# Shaping a nanobody against Cas2

The nanobody covers a mixed surface of helices, strands and loops on the CRISPR-associated endoribonuclease Cas2 from Desulfurella, where hydrophobic side chains lie among charged ones.

Target sequence: MTKNYVVIYDITDSKNRYKIARFLFEYGIRTQYSVFEVEVKNSQFNKFIGLLGRKIKKPADKIYIYQLDKNNLKNIQRIGNYENSVIFDFFV

Starting nanobody: QVQLQESGGGLVQAGGSLRLSCAASGSDLDSYITTWYRQAPGKQREWVATMFRSQLRIYASSVEGRFTLSRDNAKNTVYLQMNSLKPEDTAVYYCNLSRSRAGYWGQGTQVTVSS

Co-folded model of the target and the binder:
Amino acid sequence: MTKNYVVIYDITDSKNRYKIARFLFEYGIRTQYSVFEVEVKNSQFNKFIGLLGRKIKKPADKIYIYQLDKNNLKNIQRIGNYENSVIFDFFV
Amino acid sequence: QVQLQESGGGLVQAGGSLRLSCAASGSDLDSYITTWYRQAPGKQREWVATMFRSQLRIYASSVEGRFTLSRDNAKNTVYLQMNSLKPEDTAVYYCNLSRSRAGYWGQGTQVTVSS
Repeated sequence: MTKNYVVIYDITDSKNRYKIARFLFEYGIRTQYSVFEVEVKNSQFNKFIGLLGRKIKKPADKIYIYQLDKNNLKNIQRIGNYENSVIFDFFV
Repeated sequence: QVQLQESGGGLVQAGGSLRLSCAASGSDLDSYITTWYRQAPGKQREWVATMFRSQLRIYASSVEGRFTLSRDNAKNTVYLQMNSLKPEDTAVYYCNLSRSRAGYWGQGTQVTVSS
């Protein structure tokens, strides 16, 4: 069984920001520069949280995770859909 | 090693339909997040739709109600059914399978919608 989340982060170090984004791409899509919409298995959620926390420098860095049920995620109004992020790696 | 083959593009009149396919070999599709993107000449790449591993589907507002994702696990293929096509849907459509940063991409399939 899985749950869905919106993950929002504010991370000052660019290397750590990259590591967070790279990690989150396993679970979902980036919908804004520092926002992901993700799906995580219930059995993996504690590990997911722990791994995210190890990638930031507290207390300055922040990661907020908002759980949404699947209906709420489907009903998000998404205005604007041009990808404004760095190009995905086309070579792999 | 996962390889992707996109197909199903072509020329269609406005209001018409096409079904794009993203066929994978080397790994089961149900372990990946599948995303369709599109890119028209001179424009930024555009997110179109995503299917999570659970088959939960989310769509860009510009295509919601007209495009539908589905998956056939027996054929290891994800489909993008595109109905009520408009000239602004003209683009190269790319399938992406993601489980890490690297992801896997197909070569793209051209969709051209004439008015």

Every structure and binding outcome here comes from computation, not experiment. Numbering runs sequentially along each chain, without an antibody scheme.

At the start, the binder's CDR2 loop lays F52 across target strand residues E37, V38 and E39, while its S54 hydrogen-bonds to E39. CDR1 rests against target Y27 and G28, CDR3 approaches the helix bearing R22 and F25, and the framework meets the target loop from R78 to E83. Each step mutates the working design, the best one so far.

## Step 1

Were the binder to take on S54->D, I58->V and R101->H, the predicted result would be a large loss of binding. Beforehand, S54 bonds to target E39, I58 lies against L73 and R78, and R101 sits near R22. The variant has no reliable placement. Aspartate may repel E39, but the three effects cannot be separated.

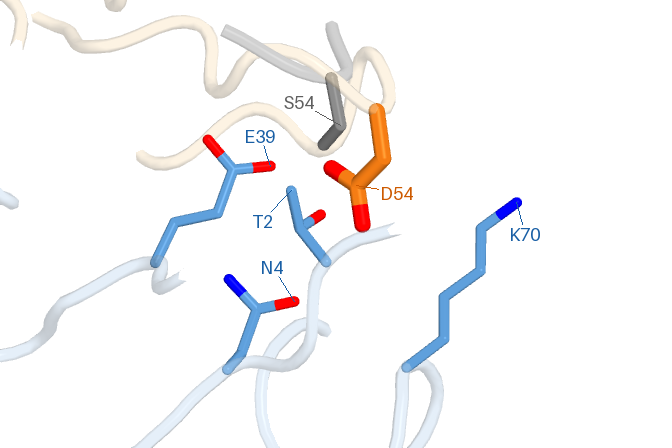
S54->D, with the old side chain gray, the new one orange, and target T2, N4, E39 and K70 blue. These views use one predicted model apiece and draw its polar contacts as dashes; only those that persist from model to model count as bonds in the text.

## Step 2

Against the working design, F52->I is predicted to make a far poorer binder. The CDR2 phenylalanine covers target E37, V38, E39 and L73, and with isoleucine no convincing complex forms. A broad, flat ring plausibly fits against this strand in a way that a smaller, branched chain cannot, even though both are hydrophobic.

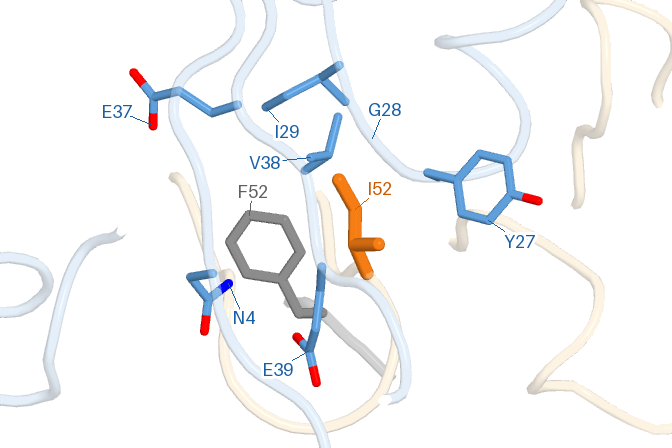
F52->I beside target G28, E37, V38 and E39.

## Step 3

The R57->A variant is expected to bind better, and becomes the working design. This CDR2 position only grazes target K74, before and after, while framework Q44 loses its contact with target Y82. Removing a positive charge near a lysine could help, but the contacts do not explain the gain.

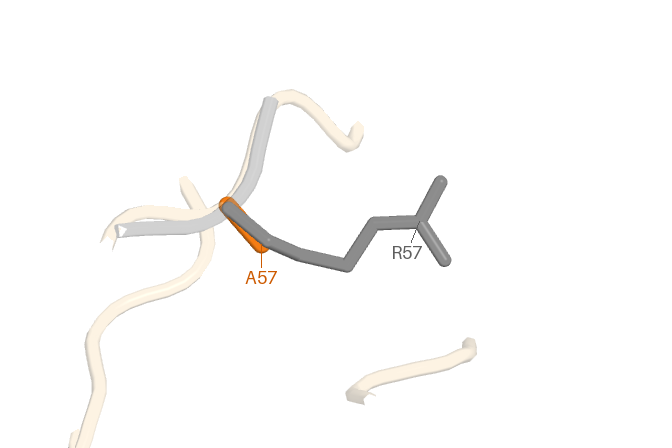
R57->A, with no target residue near enough to draw.

## Step 4

With I33->V, F52->T and S98->D, modelled binding would fall sharply. In the working design, I33 of CDR1 touches target Y27 and G28, F52 covers the strand, and S98 of CDR3 hydrogen-bonds to the backbone of target F25. The variant cannot be placed with confidence. Losing the ring is a likely contributor, given step 2.

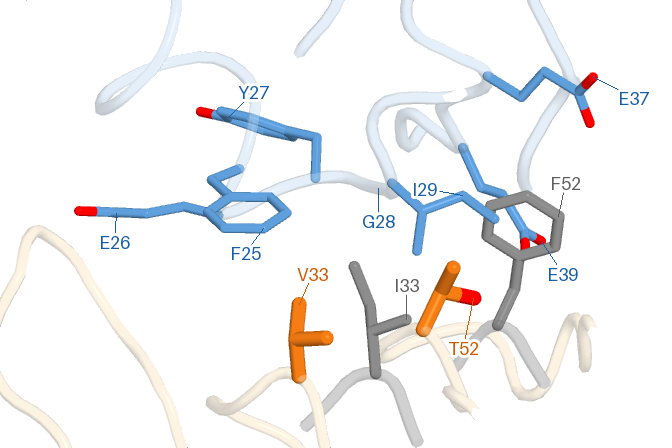
F52->T and I33->V near target Y27, G28, E37 and E39.

## Step 5

Compared with the working design, Q55->G, L56->E and S100->N are predicted to leave a much weaker binder. Q55 has no lasting partner, L56 leans on target K70 and K74, and S100 has a backbone hydrogen bond with target E26. Glutamate near lysines looks attractive, yet no dependable complex emerges. Lysine also offers a hydrocarbon stem for packing, though any of the three mutations could be responsible.

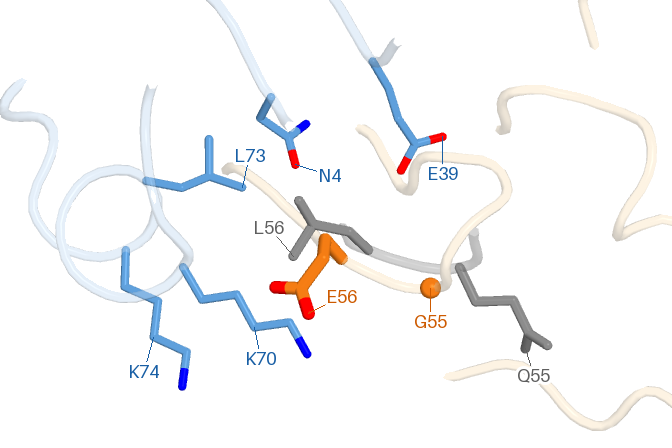
L56->E and Q55->G near target K70, L73 and K74.

## Step 6

The R101->M variant is computed to bind better, and is carried forward. Arginine at this CDR3 position presses against target R22, bringing like charges together. Methionine keeps that contact and also nestles against target Y18, A21, F25 and F90, while framework E46 gains packing with target Y82. A flexible, neutral chain probably both relieves repulsion and suits the aromatic patch.

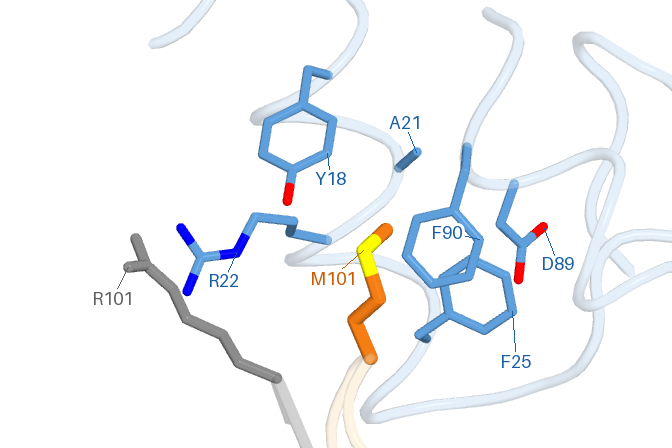
R101->M among target Y18, A21, R22, F25 and F90.

## Step 7

Were S54->F introduced, the expected result would be a severe loss of binding. Serine's hydrogen bonds with target E39 give way to an uncertain arrangement of the two proteins. Phenylalanine has no hydroxyl to offer, and its bulk may be hard to accommodate in CDR2 as the loop stands.

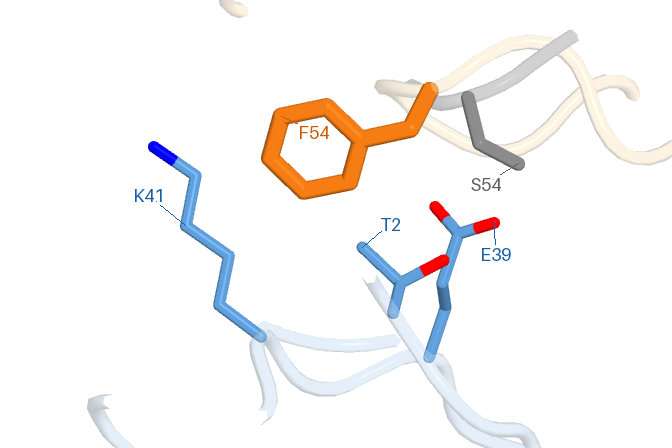
S54->F beside target T2, E39 and K41.

## Step 8

Set against the working design, F52->A, S54->N and S98->M give a far poorer predicted binder. They remove the ring from the target strand, alter a hydrogen-bond partner of target E39, and enlarge a residue that now only brushes target F25. No trustworthy new contacts emerge. The missing ring is again a suspect, though it is not isolated.

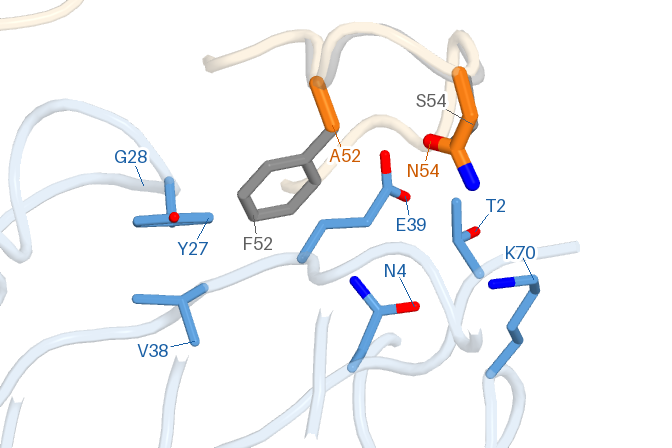
F52->A and S54->N overlaid on the earlier design's pose, near target G28, V38 and E39.

## Step 9

The variant with T50->R, F52->K and L56->G is predicted to bind much worse. The original CDR2 residues rest on target I29, the E37 to E39 strand, and the K70 and K74 pair, respectively. The variant finds no settled position, perhaps because it puts two charges into packing sites while deleting a third side chain.

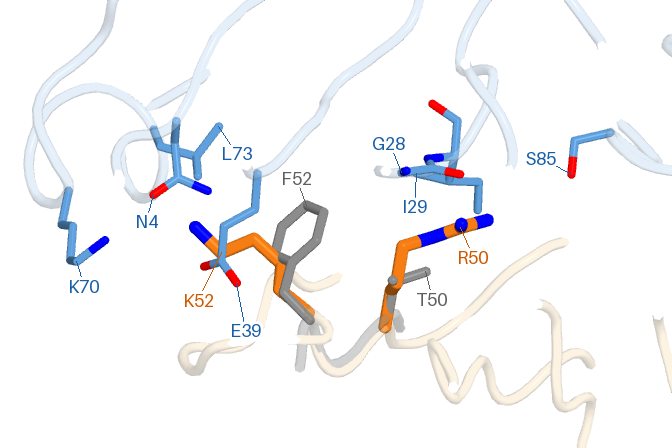
F52->K and T50->R superposed on the earlier design's pose, near target G28, I29 and E39.

## Step 10

If the binder took on Y59->L, computed binding would hardly change, so tyrosine stays. At the end of CDR2, Y59 has a backbone hydrogen bond with target R78, which leucine merely skims. Framework E46 also loses its hydrogen bond to target N81. Neither bond appears to contribute much here.

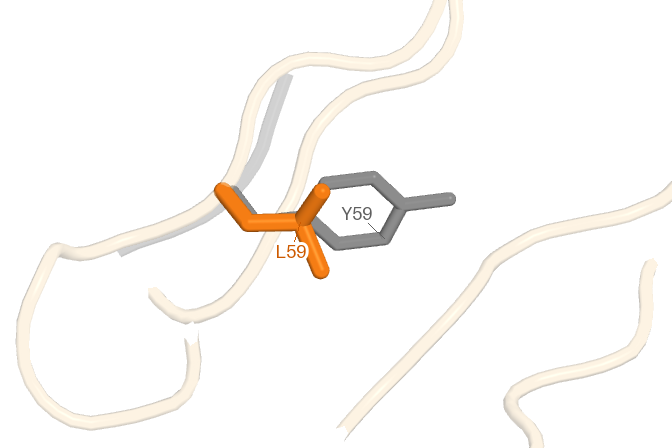
Y59->L, with no target residue within drawing distance.

## Step 11

Relative to the working design, S100->G is predicted to leave binding about the same, and is not kept. Serine in CDR3 lightly touches target F25 and E26, whereas glycine forms a backbone hydrogen bond with E26. Binder R53 gains a salt bridge to E26 and W105 reaches target F91, but M101 loses target A21. Extra contacts need not add up to a better interface.

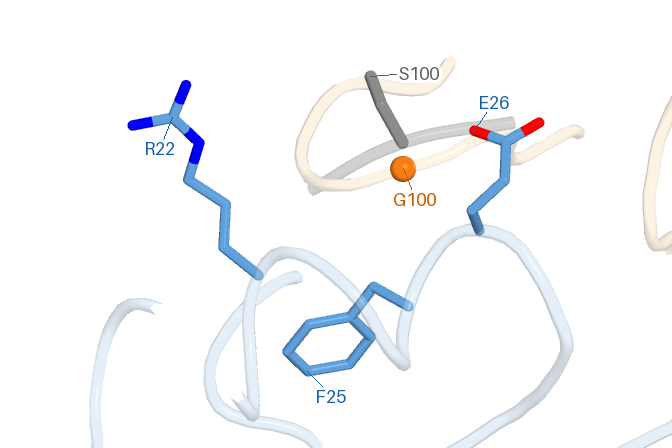
S100->G beside target R22, F25 and E26.

## Step 12

The variant carrying S54->R, S98->G and S100->T is expected to bind far worse. S54 bonds to target E39, while the two CDR3 serines make glancing contact around target F25. Arginine could in principle pair with E39, but no credible complex supports that idea, and the cause remains unresolved.

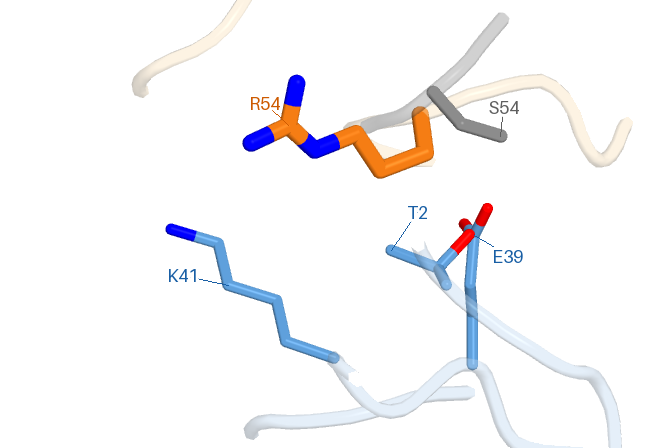
S54->R beside target T2, E39 and K41.

## Step 13

Were the binder to adopt F52->I, R53->Q and L56->I, predicted binding would drop steeply. F52 covers the strand, R53 bonds to the backbone of target E26, and L56 contacts target K70 and K74. The variant's placement is unreliable. F52->I is already damaging alone in step 2, and these companions do not rescue it.

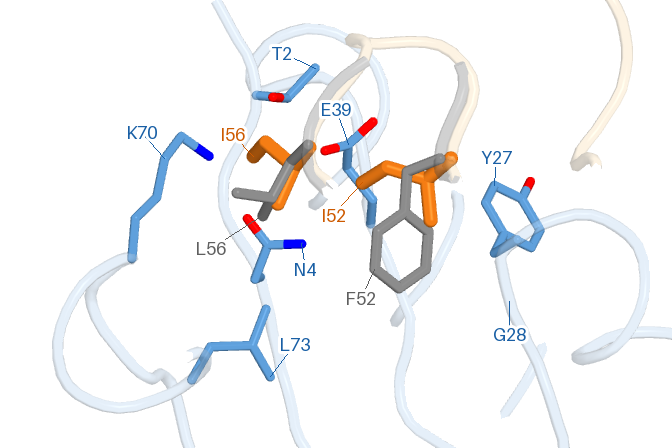
F52->I and L56->I laid onto the earlier design's pose, near target G28, E39, K70 and L73.

## Step 14

Against the working design, S54->F, L56->A and S100->G are predicted to make a better binder, and all three are kept. F54 gives up serine's side-chain bond but packs against target T2, E39 and K41, retaining a backbone hydrogen bond with E39. A56 trades leucine's packing on target K70 and K74 for its own backbone bond with E39, and binder R53 gains one too.

In CDR3, the light touch of S100 becomes a backbone-to-backbone bond between G100 and target F25. Binder R99 gains packing on target E26, and F52 on G28. In exchange, binder I33 and W47 lose their packing on target Y27 and I29, and E46 its bond to N81.

Context matters: alone, S54->F is strongly unfavorable and S100->G neutral. A smaller residue at 56 may let CDR2 settle around E39 with room for the ring, but L56->A is never tested alone, so the credit belongs to the combination.

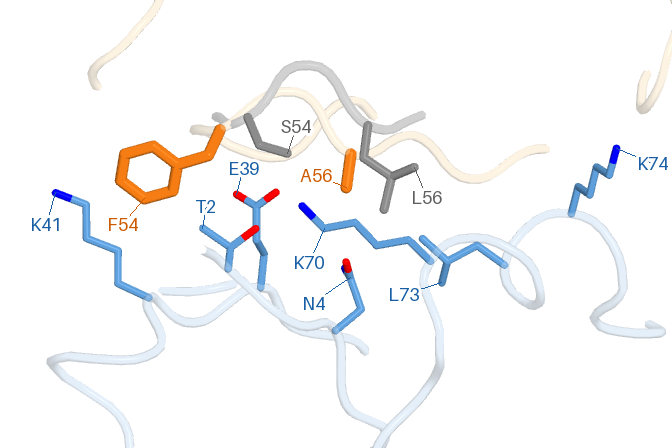
S54->F and L56->A among target T2, E39, K41, K70 and K74.

## Step 15

The F52->Q variant is modelled as binding far worse. The ring now spans target G28 and E37 to E39, and with glutamine the complex is poorly defined. A flexible polar chain does not replace it any more than isoleucine does, which suggests that the flat aromatic face matters.

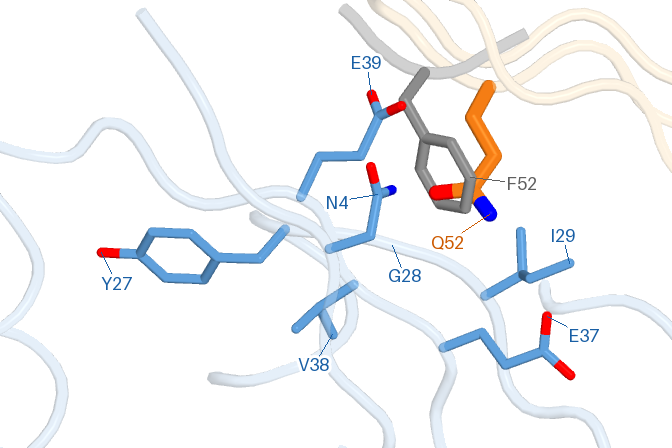
F52->Q beside target G28, E37, V38 and E39.

## Step 16

With G103->M, expected binding would be essentially unchanged, and glycine stays. This CDR3 position has no consistent partner until methionine reaches target F88. The pairing is chemically reasonable, but the contacts do not show why it brings no benefit.

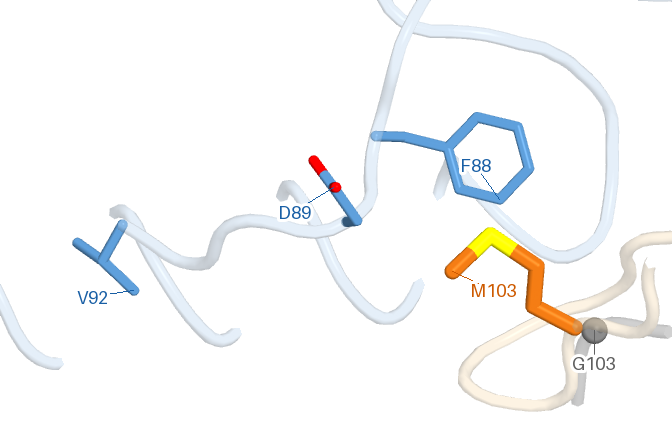
G103->M near target F88, D89 and V92.

## Step 17

Next to the working design, I33->M, F54->Y and G100->P yield a much poorer predicted binder. I33 touches target G28, F54 lies against T2, E39 and K41, and G100 bonds to the F25 backbone. The variant has no clear docking position. Proline restricts the backbone and lacks an amide hydrogen, so it may disrupt that bond, although either enlarged side chain could also interfere.

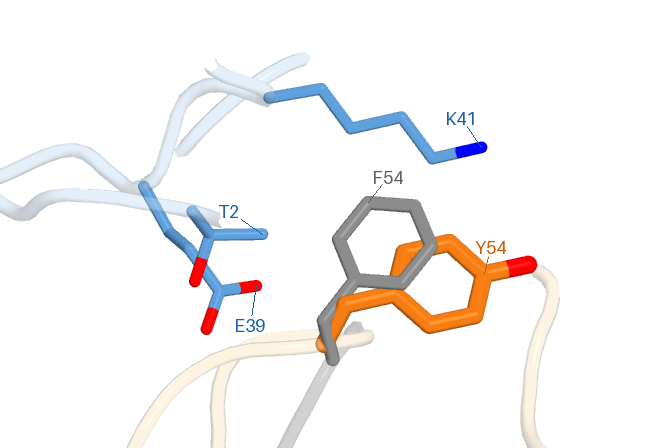
F54->Y overlaid on the earlier design's pose, beside target T2, E39 and K41.

## Step 18

The variant with I33->A, F54->V and A56->V is computed to bind much worse. It shrinks the side chain on target G28, removes the ring from T2, E39 and K41, and enlarges a residue whose backbone bonds to E39. No reliable complex results. Two branched valines might distort CDR2, but none of the mutations is isolated.

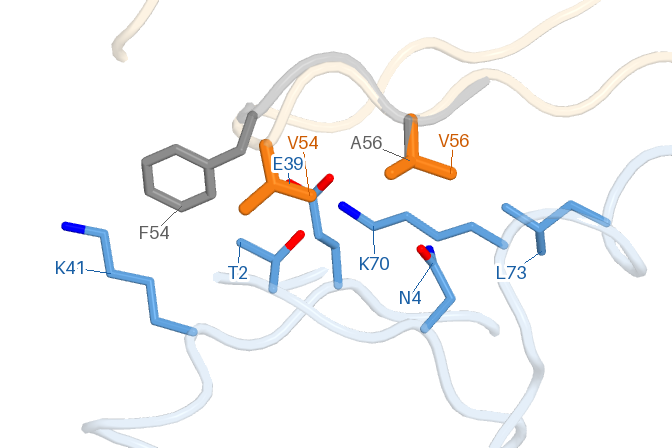
F54->V and A56->V superposed on the earlier design's pose, near target T2, E39, K41 and K70.

## The resulting design

The best design comes from step 14 and carries S54->F, L56->A, R57->A, S100->G and R101->M. It is predicted to bind far better than the start, with a confidently modelled interface.

Final nanobody: QVQLQESGGGLVQAGGSLRLSCAASGSDLDSYITTWYRQAPGKQREWVATMFRFQAAIYASSVEGRFTLSRDNAKNTVYLQMNSLKPEDTAVYYCNLSRGMAGYWGQGTQVTVSS

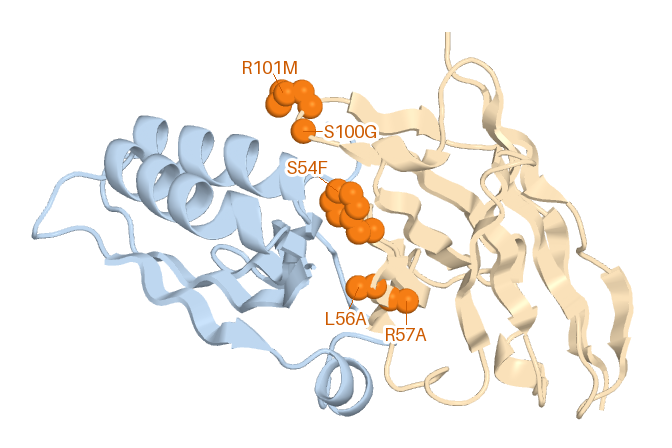
The whole final complex, with the target pale blue, the binder pale orange, and side chains that differ from the start as orange spheres.

## What this target wants

The predictions favor an interface built on CDR2, with phenylalanine at binder position 52 covering target G28 and the E37 to E39 strand. They favor hydrogen bonds to target E39, supplied in the final design by the backbone at binder positions 53, 54 and 56. Phenylalanine at 54 is favored together with small A56 and G100, but not alone. Alanine is preferred to arginine at 57, for unclear reasons.

In CDR3, they favor neutral, hydrophobic methionine over arginine at 101, beside target R22, its remaining packing partner in the final design. Nearby, binder G100 bonds to target F25 and R99 forms a salt bridge with E26. Binder W47, I58, Y59 and S61 gather around target R78, though only Y59 is probed alone, and it tolerates leucine.

The predictions argue against replacing F52, placing a positive charge beside target R22, and adding bulk at 54 without regard to its neighbors.